Nanobody mutations at the interface with a Penicillium protein

The target is mitochondrial zinc maintenance protein 1 from Penicillium: MARMTATSDNFMVRFNPKHTIPTVASRYLTVPGHPIRPKIAHMWDNRSKNELWWRVNINVELGNYKRVVRSWAARRARSAFRQALAHHGLDPLGHPLSSIPDTEQPDPLLGSMEVFVREGLLNQRFDVLQNDANYLVLSILNRRKLRNQKHKEQQVREKSGQQKAGQKKAGQQKLGQRKAGEP

The starting binder is a nanobody, numbered sequentially along its chain: QVQLQESGGGLVQPGSSLRLSCAASGFTFSYYALHWVRQAPGKGPEWVSIISGGGGLINYATSVKGRFSISRDNPSKTLYLQMNSLRPEDSAVYYCARALYFDEDSDPNESIVYRGQGTQVTVSS

The predicted pose of the binder on its target:
């Protein structure tokens, strides 16, 4: 299973490369006879999977706050993550920004992402939230990149038939081997 | 260029305390979660602790919990590890490192990148 979780002081993010129906929508799908249920099911069956499905969840930690506080927190979180995607060259649908030349475009980020707002957000400047969001999106992109590099290394080793013993330790043998930035 | 410079190690007796420092440059310090990692001679790396970018989330390896305390000072771009009640088995080279992510449910060793040169801690009578 390729689900990923990443946490910062102000957010927790769950990312799944598979597209999953959000909890709010699935509530309607599980209520027998609900009048809107056939429409909800049809909408999700037809929704494009060539994009990032994402939303902000405020109810886990902020559920007991007044509506105006929850709405404000949700707007700040959505703004921080929209800008974090853009910081990494992606639009709100997870596609490369059109302003980036084709030769420099990042791979699309596809799947489902849920952003959980932590209570600490209520006391933070937006630049702190932005740094958190930028880091969390980077964390997801880096974990995807690491997984892809491990897959390529396994294919090369299996194809060669010569690499047997001495599987390199993960902590010392990172793909692309980066030296510590010491003098 | 990312640089991490550890200091504060030394030779101490069992039961002593030491405070390690890690001076960082070449990146936005408060942006990243950071690890302490140690490596004893002839052994693989052992994760010690992690702290989030803002300093509000902290986790420790069970072998050091209750004895070690991680902290950071973002204005001075410095990470710290306060080590109390040192034991001979704590002897190792200690490294600071950037974390790819903070996730309690994942192997923290997969999160370690850009470690420094290290500082030697030796606990013996």
């Amino acid at each position: 299973m390729a689900r990923m979780t990443a946490t910062s002081d102000n957010f927790m993010v769950r990312f799944n490369p598979k597209h999953t129906i959000p909890t709010v929508a699935s509530r309607y799908l599980t209520v027998p006879g609900h009048p809107i249920r056939p429409k909800i099911a049809h909408m999700w069956d037809n929704r494009s999977k060539n994009e990032l499905w994402w939303r902000v969840n405020i109810n886990v930690e902020l559920g007991n706050y007044k509506r105006v506080v929850r709405s404000w927190a949700a707007r700040r979180a959505r703004s921080a993550f929209r800008q974090a995607l853009a910081h990494h060259g992606l639009d709100p649908l997870g596609h490369p920004l059109s302003s980036i030349p084709d030769t420099e475009q990042p791979d699309p980020l596809l799947g489902s992402m849920e952003v959980f707002v932590r209570e600490g957000l209520l006391n933070q400047r937006f630049d702190v939230l932005q740094n958190d969001a930028n880091y969390l999106v980077l964390s997801i992109l880096n974990r995807r990149k690491l997984r892809n590099q491990k897959h390529k290394e396994q294919q090369v080793r299996e194809k060669s038939g010569q690499q047997k013993a001495g599987q390199k330790k993960a902590g010392q043998q990172k793909l692309g081997q980066r030296k510590a930035g010491e003098p | 260029q990312v640089q991490l410079q550890e200091s504060g190690g030394g030779l101490v007796q069992p039961g002593s305390s030491l405070r390690l420092s890690c001076a960082a440059s070449g990146f936005t310090f408060s942006y990243y979660a950071l690890h302490w990692v140690r490596q004893a001679p002839g052994k693989g790396p052992e994760w010690v602790s992690i702290i989030s970018g803002g300093g509000g989330l902290i986790n420790y390896a069970t072998s050091v919990k209750g004895r070690f305390s991680i902290s950071r000072d973002n204005p001075s771009k410095t990470l710290y590890l306060q080590m109390n009640s040192l034991r001979p088995e704590d002897s190792a080279v200690y490294y600071c490192a950037r974390a790819l992510y903070f996730d309690e449910d994942s192997d923290p060793n997969e999160s370690i990148v850009y470690r420094g040169q290290g500082t030697q801690v030796t606990v013996s009578s």

All structures and outcomes here come from computation, not from measurements of binding.

What does Val113Asp do to the binder's CDR3, where the valine only grazes target Lys174? The modelled interface improves, and this mutant becomes the parent sequence for further mutations. Asp113 has no lasting target contact, but the binder shifts and its Asp103 gains a hydrogen bond to target Thr5, so the benefit is probably indirect.

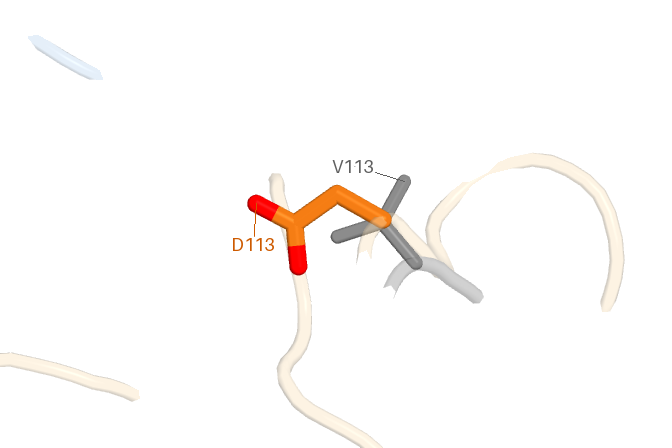
Val113Asp is shown with the old binder laid onto the new pose, the old side chain gray and the new one orange; target residues, blue in other close-ups, are too distant to appear. In every panel, a dashed line is a polar contact in that particular model; a bond that most other predictions lack is treated as absent in the text.

How does Gly53Leu fare in CDR2, where the glycine lightly brushes target Asp9? Predicted binding is improved, and Leu53 joins Asp113 in the parent sequence. The leucine rests against target Asn131 and Tyr135, while the pose shifts and binder Tyr31 stops packing against target Asn134 and Tyr135. Covering this helix surface with a nonpolar side chain plausibly outweighs that loss.

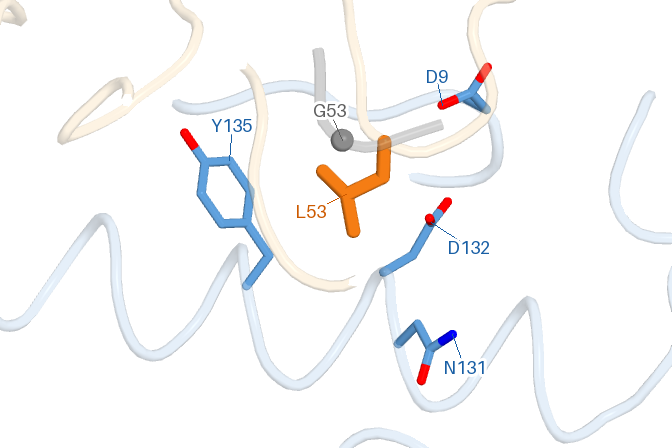
Gly53Leu is shown with target Asp9, Asn131, Asp132 and Tyr135.

Does Ser30Asn matter, given that this CDR1 serine has no steady partner on the target? The modelled interaction gets much weaker, so the serine stays. Asn30 only skims target Asn131, which does not explain so large an effect.

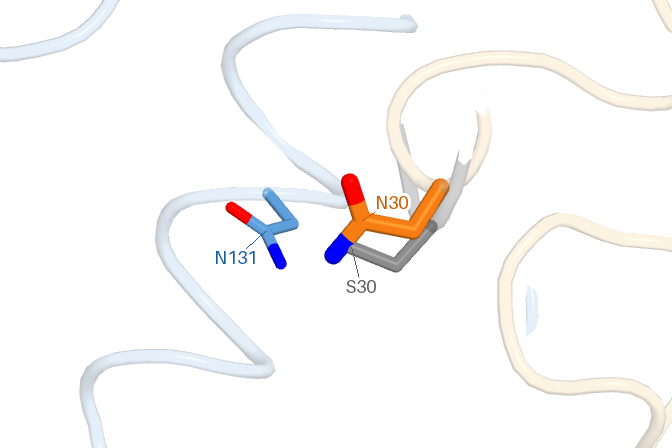
Ser30Asn appears beside target Asn131.

What follows from Asp103His in CDR3, where the aspartate packs against and hydrogen-bonds to target Thr5 and forms a salt bridge with target Arg143? The modelled interface deteriorates sharply, and the binder can no longer be placed reliably. A bulkier, mostly neutral histidine probably cannot replace the negative charge facing the arginine.

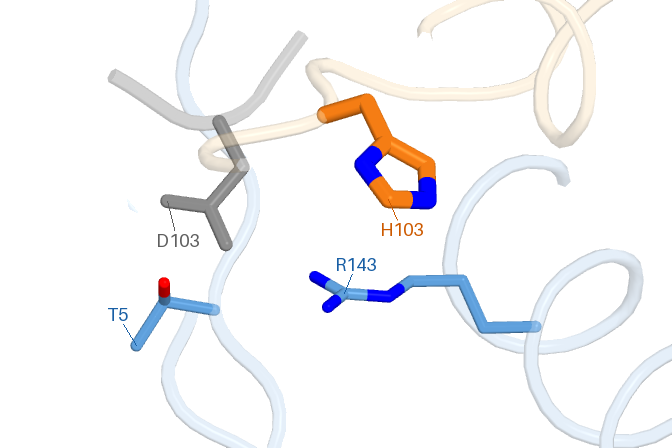
Asp103His is laid onto the parent pose, with target Thr5 and Arg143.

How does Asp103Glu compare, offering the same charge to target Thr5 and Arg143 on a longer side chain? Predicted binding is greatly reduced, and no dependable pose emerges. Charge alone seems insufficient: the extra methylene may put the carboxylate where it cannot serve both partners.

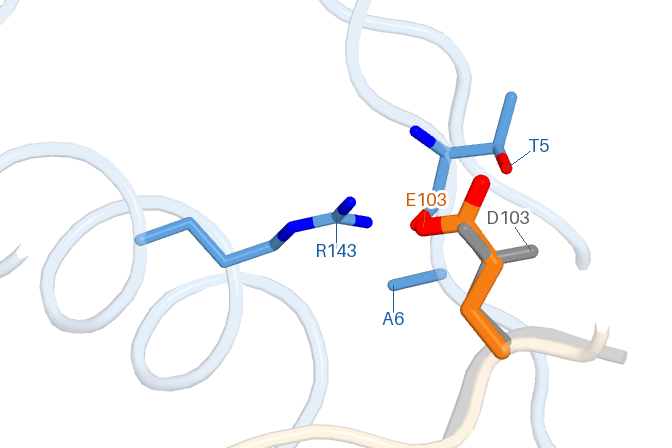
Asp103Glu is laid onto the parent pose, with target Thr5, Ala6 and Arg143.

What about Ser30Gly, which removes a CDR1 side chain that has no regular target contact? The modelled interaction gets weaker, though less severely than with asparagine. Gly30 also lacks a steady contact, and the pose shifts. Since both larger and smaller residues do worse, serine may help shape the loop.

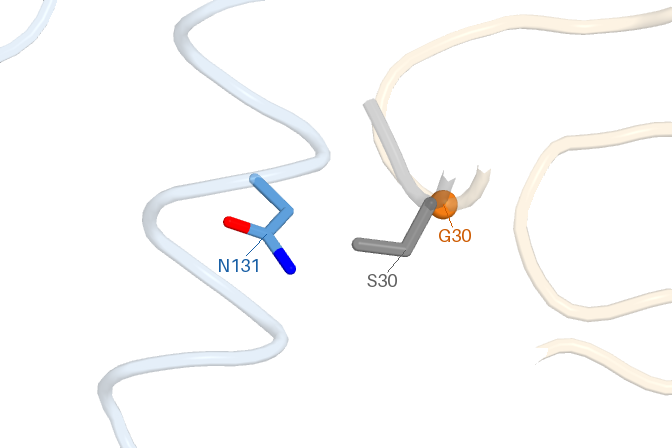
Ser30Gly appears beside target Asn131.

What happens with Asp103Leu, which puts a similarly sized nonpolar group in place of the binder's link to target Thr5 and Arg143? The modelled interface deteriorates greatly. In a shifted pose, Leu103 lies against target Met4, Ala6 and Arg143, but the hydrogen bond and salt bridge are gone, and binder Leu100 loses its packing with target Leu146. All three substitutions suggest that this site needs both aspartate's charge and its short reach, and Asp103 is retained.

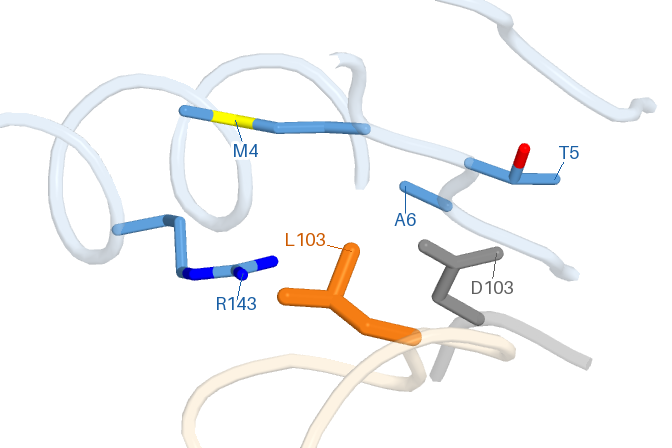
Asp103Leu is shown with the old binder laid onto the new pose, near target Met4, Thr5, Ala6 and Arg143.

How does Tyr101Asn affect CDR3, where the tyrosine lies against target Ser139 and Arg143? Predicted binding is reduced by a wide margin, leaving the pose uncertain. Asparagine is probably too small to replace the broad surface that an aromatic ring presents to this helix.

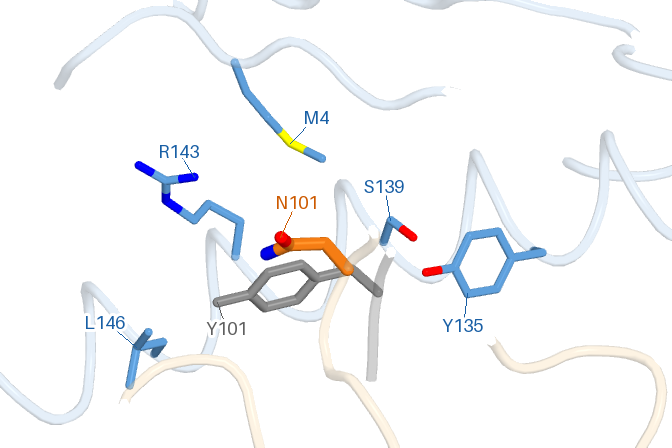
Tyr101Asn is shown with target Met4, Tyr135, Ser139, Arg143 and Leu146.

What comes of Tyr31Leu in CDR1, where the tyrosine now packs against target Asn131? The modelled interaction gets far weaker. Leucine keeps that contact, and binder Asp103 gains packing with target Arg143. However, the pose shifts, and packing is lost between binder Leu57 and target Arg118 and between binder Phe102 and target Thr7. The ring may therefore help set the orientation of the whole binder.

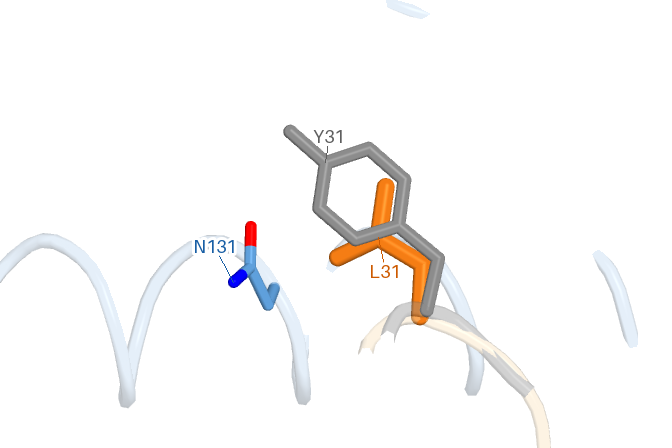
Tyr31Leu is shown with the old binder laid onto the new pose, near target Asn131.

Does Asp107Tyr make a difference at a CDR3 position with no persistent target contact? The modelled interface deteriorates severely, and no trustworthy placement is found. No lost contact of the aspartate accounts for this, although a large ring could alter the loop's conformation.

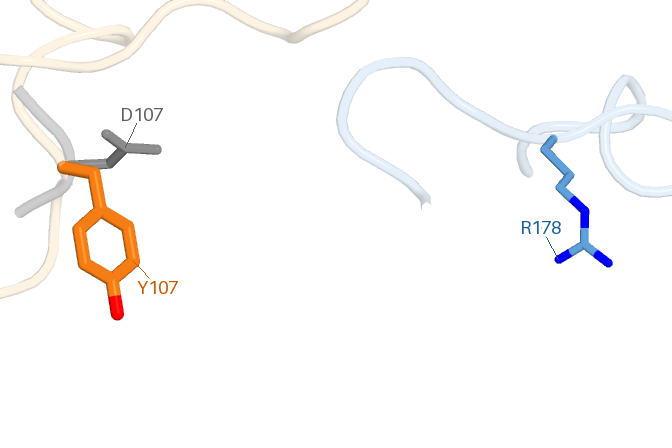
Asp107Tyr appears with target Arg178.

What is the effect of Glu110Ser, when this CDR3 glutamate only brushes target Leu146 in the parent sequence? Predicted binding is strongly reduced. Serine brushes the same residue, so these contacts offer no explanation. Glu110 does form a salt bridge with target Lys150 in the starting design, which hints that its charge matters.

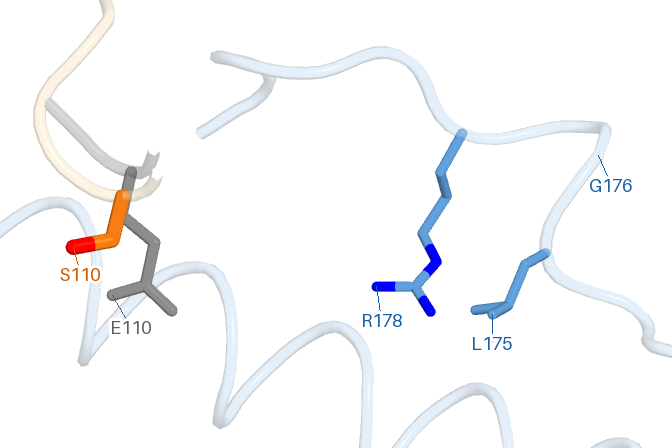
Glu110Ser is shown with target Leu175, Gly176 and Arg178.

How does a small polar side chain fare in Asp107Ser, again replacing the aspartate that has no steady target partner? The modelled interaction gets much weaker. Ser107 finds no partner either, and binder Ala33 loses its packing against target Tyr135. Bulk cannot explain both results at this position, so the aspartate may support the loop's shape or supply useful charge.

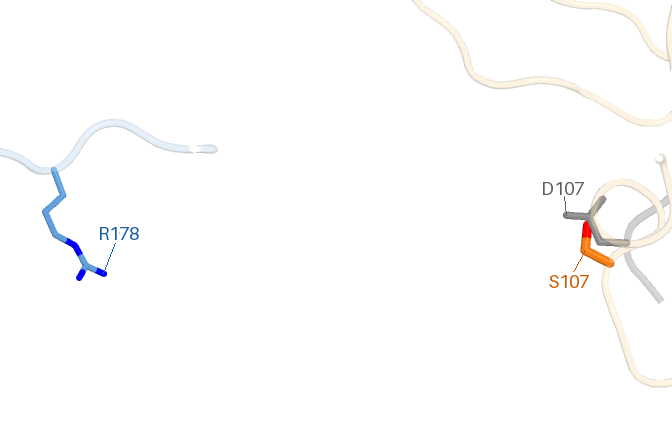
Asp107Ser appears with target Arg178.

What does Leu100Asn do in CDR3, where the leucine nestles against target Asn142 and Leu146? The modelled interface deteriorates markedly, and the binder's position becomes unreliable. Asparagine is similar in size, but its polar amide is probably a poor match for the hydrophobic side chain of target Leu146.

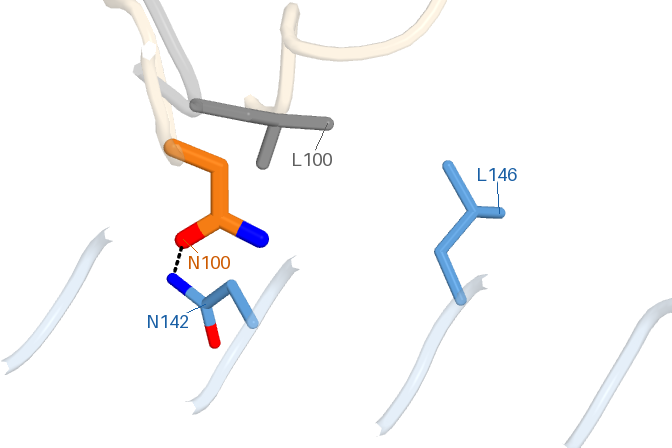
Leu100Asn is shown with target Asn142 and Leu146.

How does Leu57Glu play out in CDR2, bringing a negative charge to where leucine meets target Ser8, Asp9 and Arg118? Predicted binding is greatly reduced, with no convincing pose. Any attraction to the arginine is perhaps outweighed by lost packing and repulsion from target Asp9.

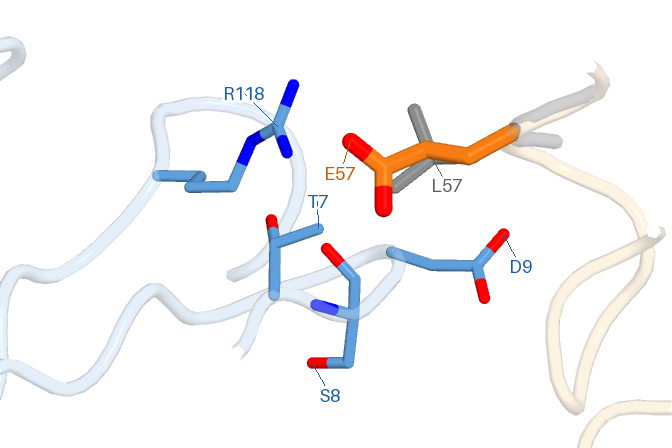
Leu57Glu is laid onto the parent pose, with target Thr7, Ser8, Asp9 and Arg118.

What about Ser52Lys, which puts a positive charge where a CDR2 serine hydrogen-bonds to target Asp9? The modelled interaction gets far weaker, and the arrangement of the complex is left in doubt. Although the charges are complementary, lysine is likely too long for a spot where serine bonds at close range.

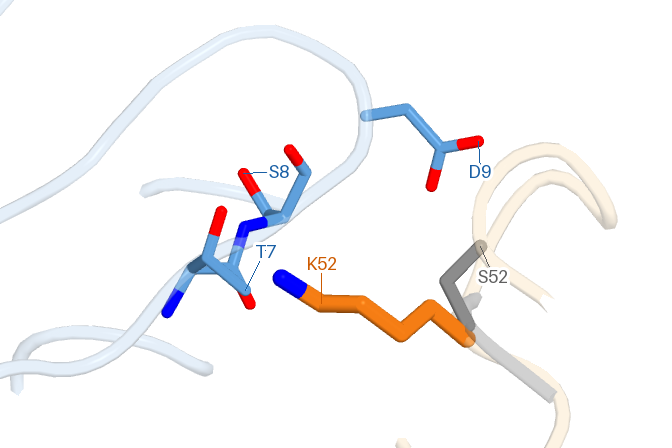
Ser52Lys is laid onto the parent pose, with target Thr7, Ser8 and Asp9.

Does Leu34Met change anything, given that this CDR1 leucine has no sustained contact with the target? The modelled interface improves, and the mutation is kept. Met34 makes no steady contact either, so the contacts do not explain the gain. This position usually points into the nanobody core, where a flexible methionine might adjust how CDR1 sits.

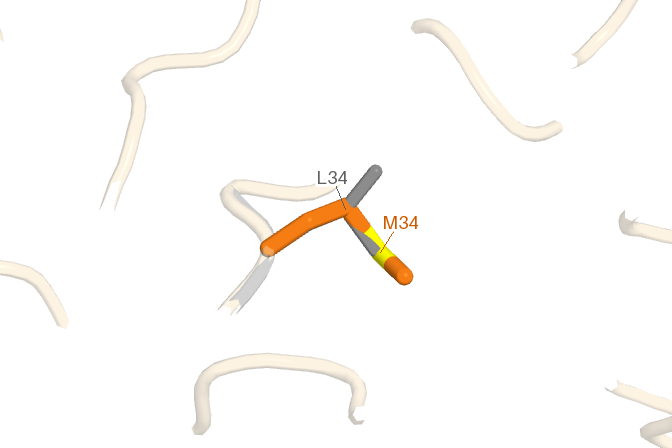
Leu34Met is shown with the old binder laid onto the new pose and no target residue near enough to draw.

The best design overall carries Leu34Met + Gly53Leu + Val113Asp, and its predicted binding is greatly improved over the start, with a confidently modelled interface. Its sequence is: QVQLQESGGGLVQPGSSLRLSCAASGFTFSYYAMHWVRQAPGKGPEWVSIISLGGGLINYATSVKGRFSISRDNPSKTLYLQMNSLRPEDSAVYYCARALYFDEDSDPNESIDYRGQGTQVTVSS

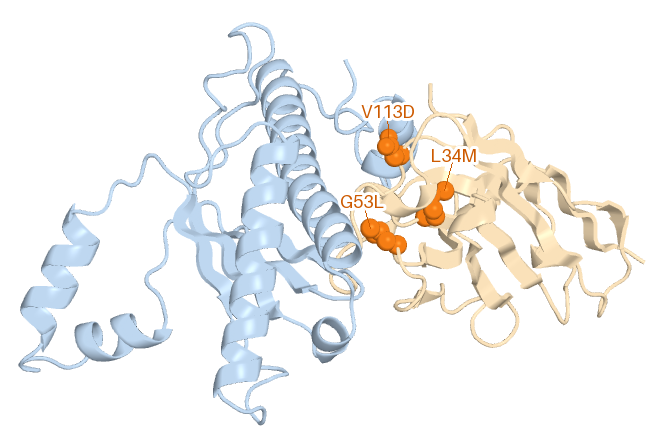
The whole complex has the target in pale blue and the binder in pale orange, with the side chains of Met34, Leu53 and Asp113 as orange spheres.

Against this target, the predictions favor a binder that holds both the stretch from Thr5 to Asp9 and the helical surface from Asn131 to Lys150. CDR3 joins the two. Its Phe102 makes a backbone hydrogen bond with target Thr7, and its short, acidic Asp103 links target Thr5 and Arg143. Along the helix, the preferred binder residues are a hydrophobic Leu100, an aromatic Tyr101 and an acidic Glu110, which pairs with target Lys150.

In CDR2, the models favor a small hydrogen-bonding Ser52, which joins the backbones of Gly54 and Gly56 around target Asp9, with leucines at 53 and 57 for packing. In CDR1, they favor an aromatic Tyr31 against target Asn131, while binder Tyr32 and Ala33 cover target Tyr135.

The changes to avoid, by these predictions, are long charged side chains at binder positions 52 and 57, small polar ones at 100, 101 and 110, loss of the ring at 31, and replacement of Asp103, even by glutamate. Binder Ser30, Met34, Asp107 and Asp113 are also preferred over the alternatives tried, so a position without a steady target contact should not be assumed free to vary.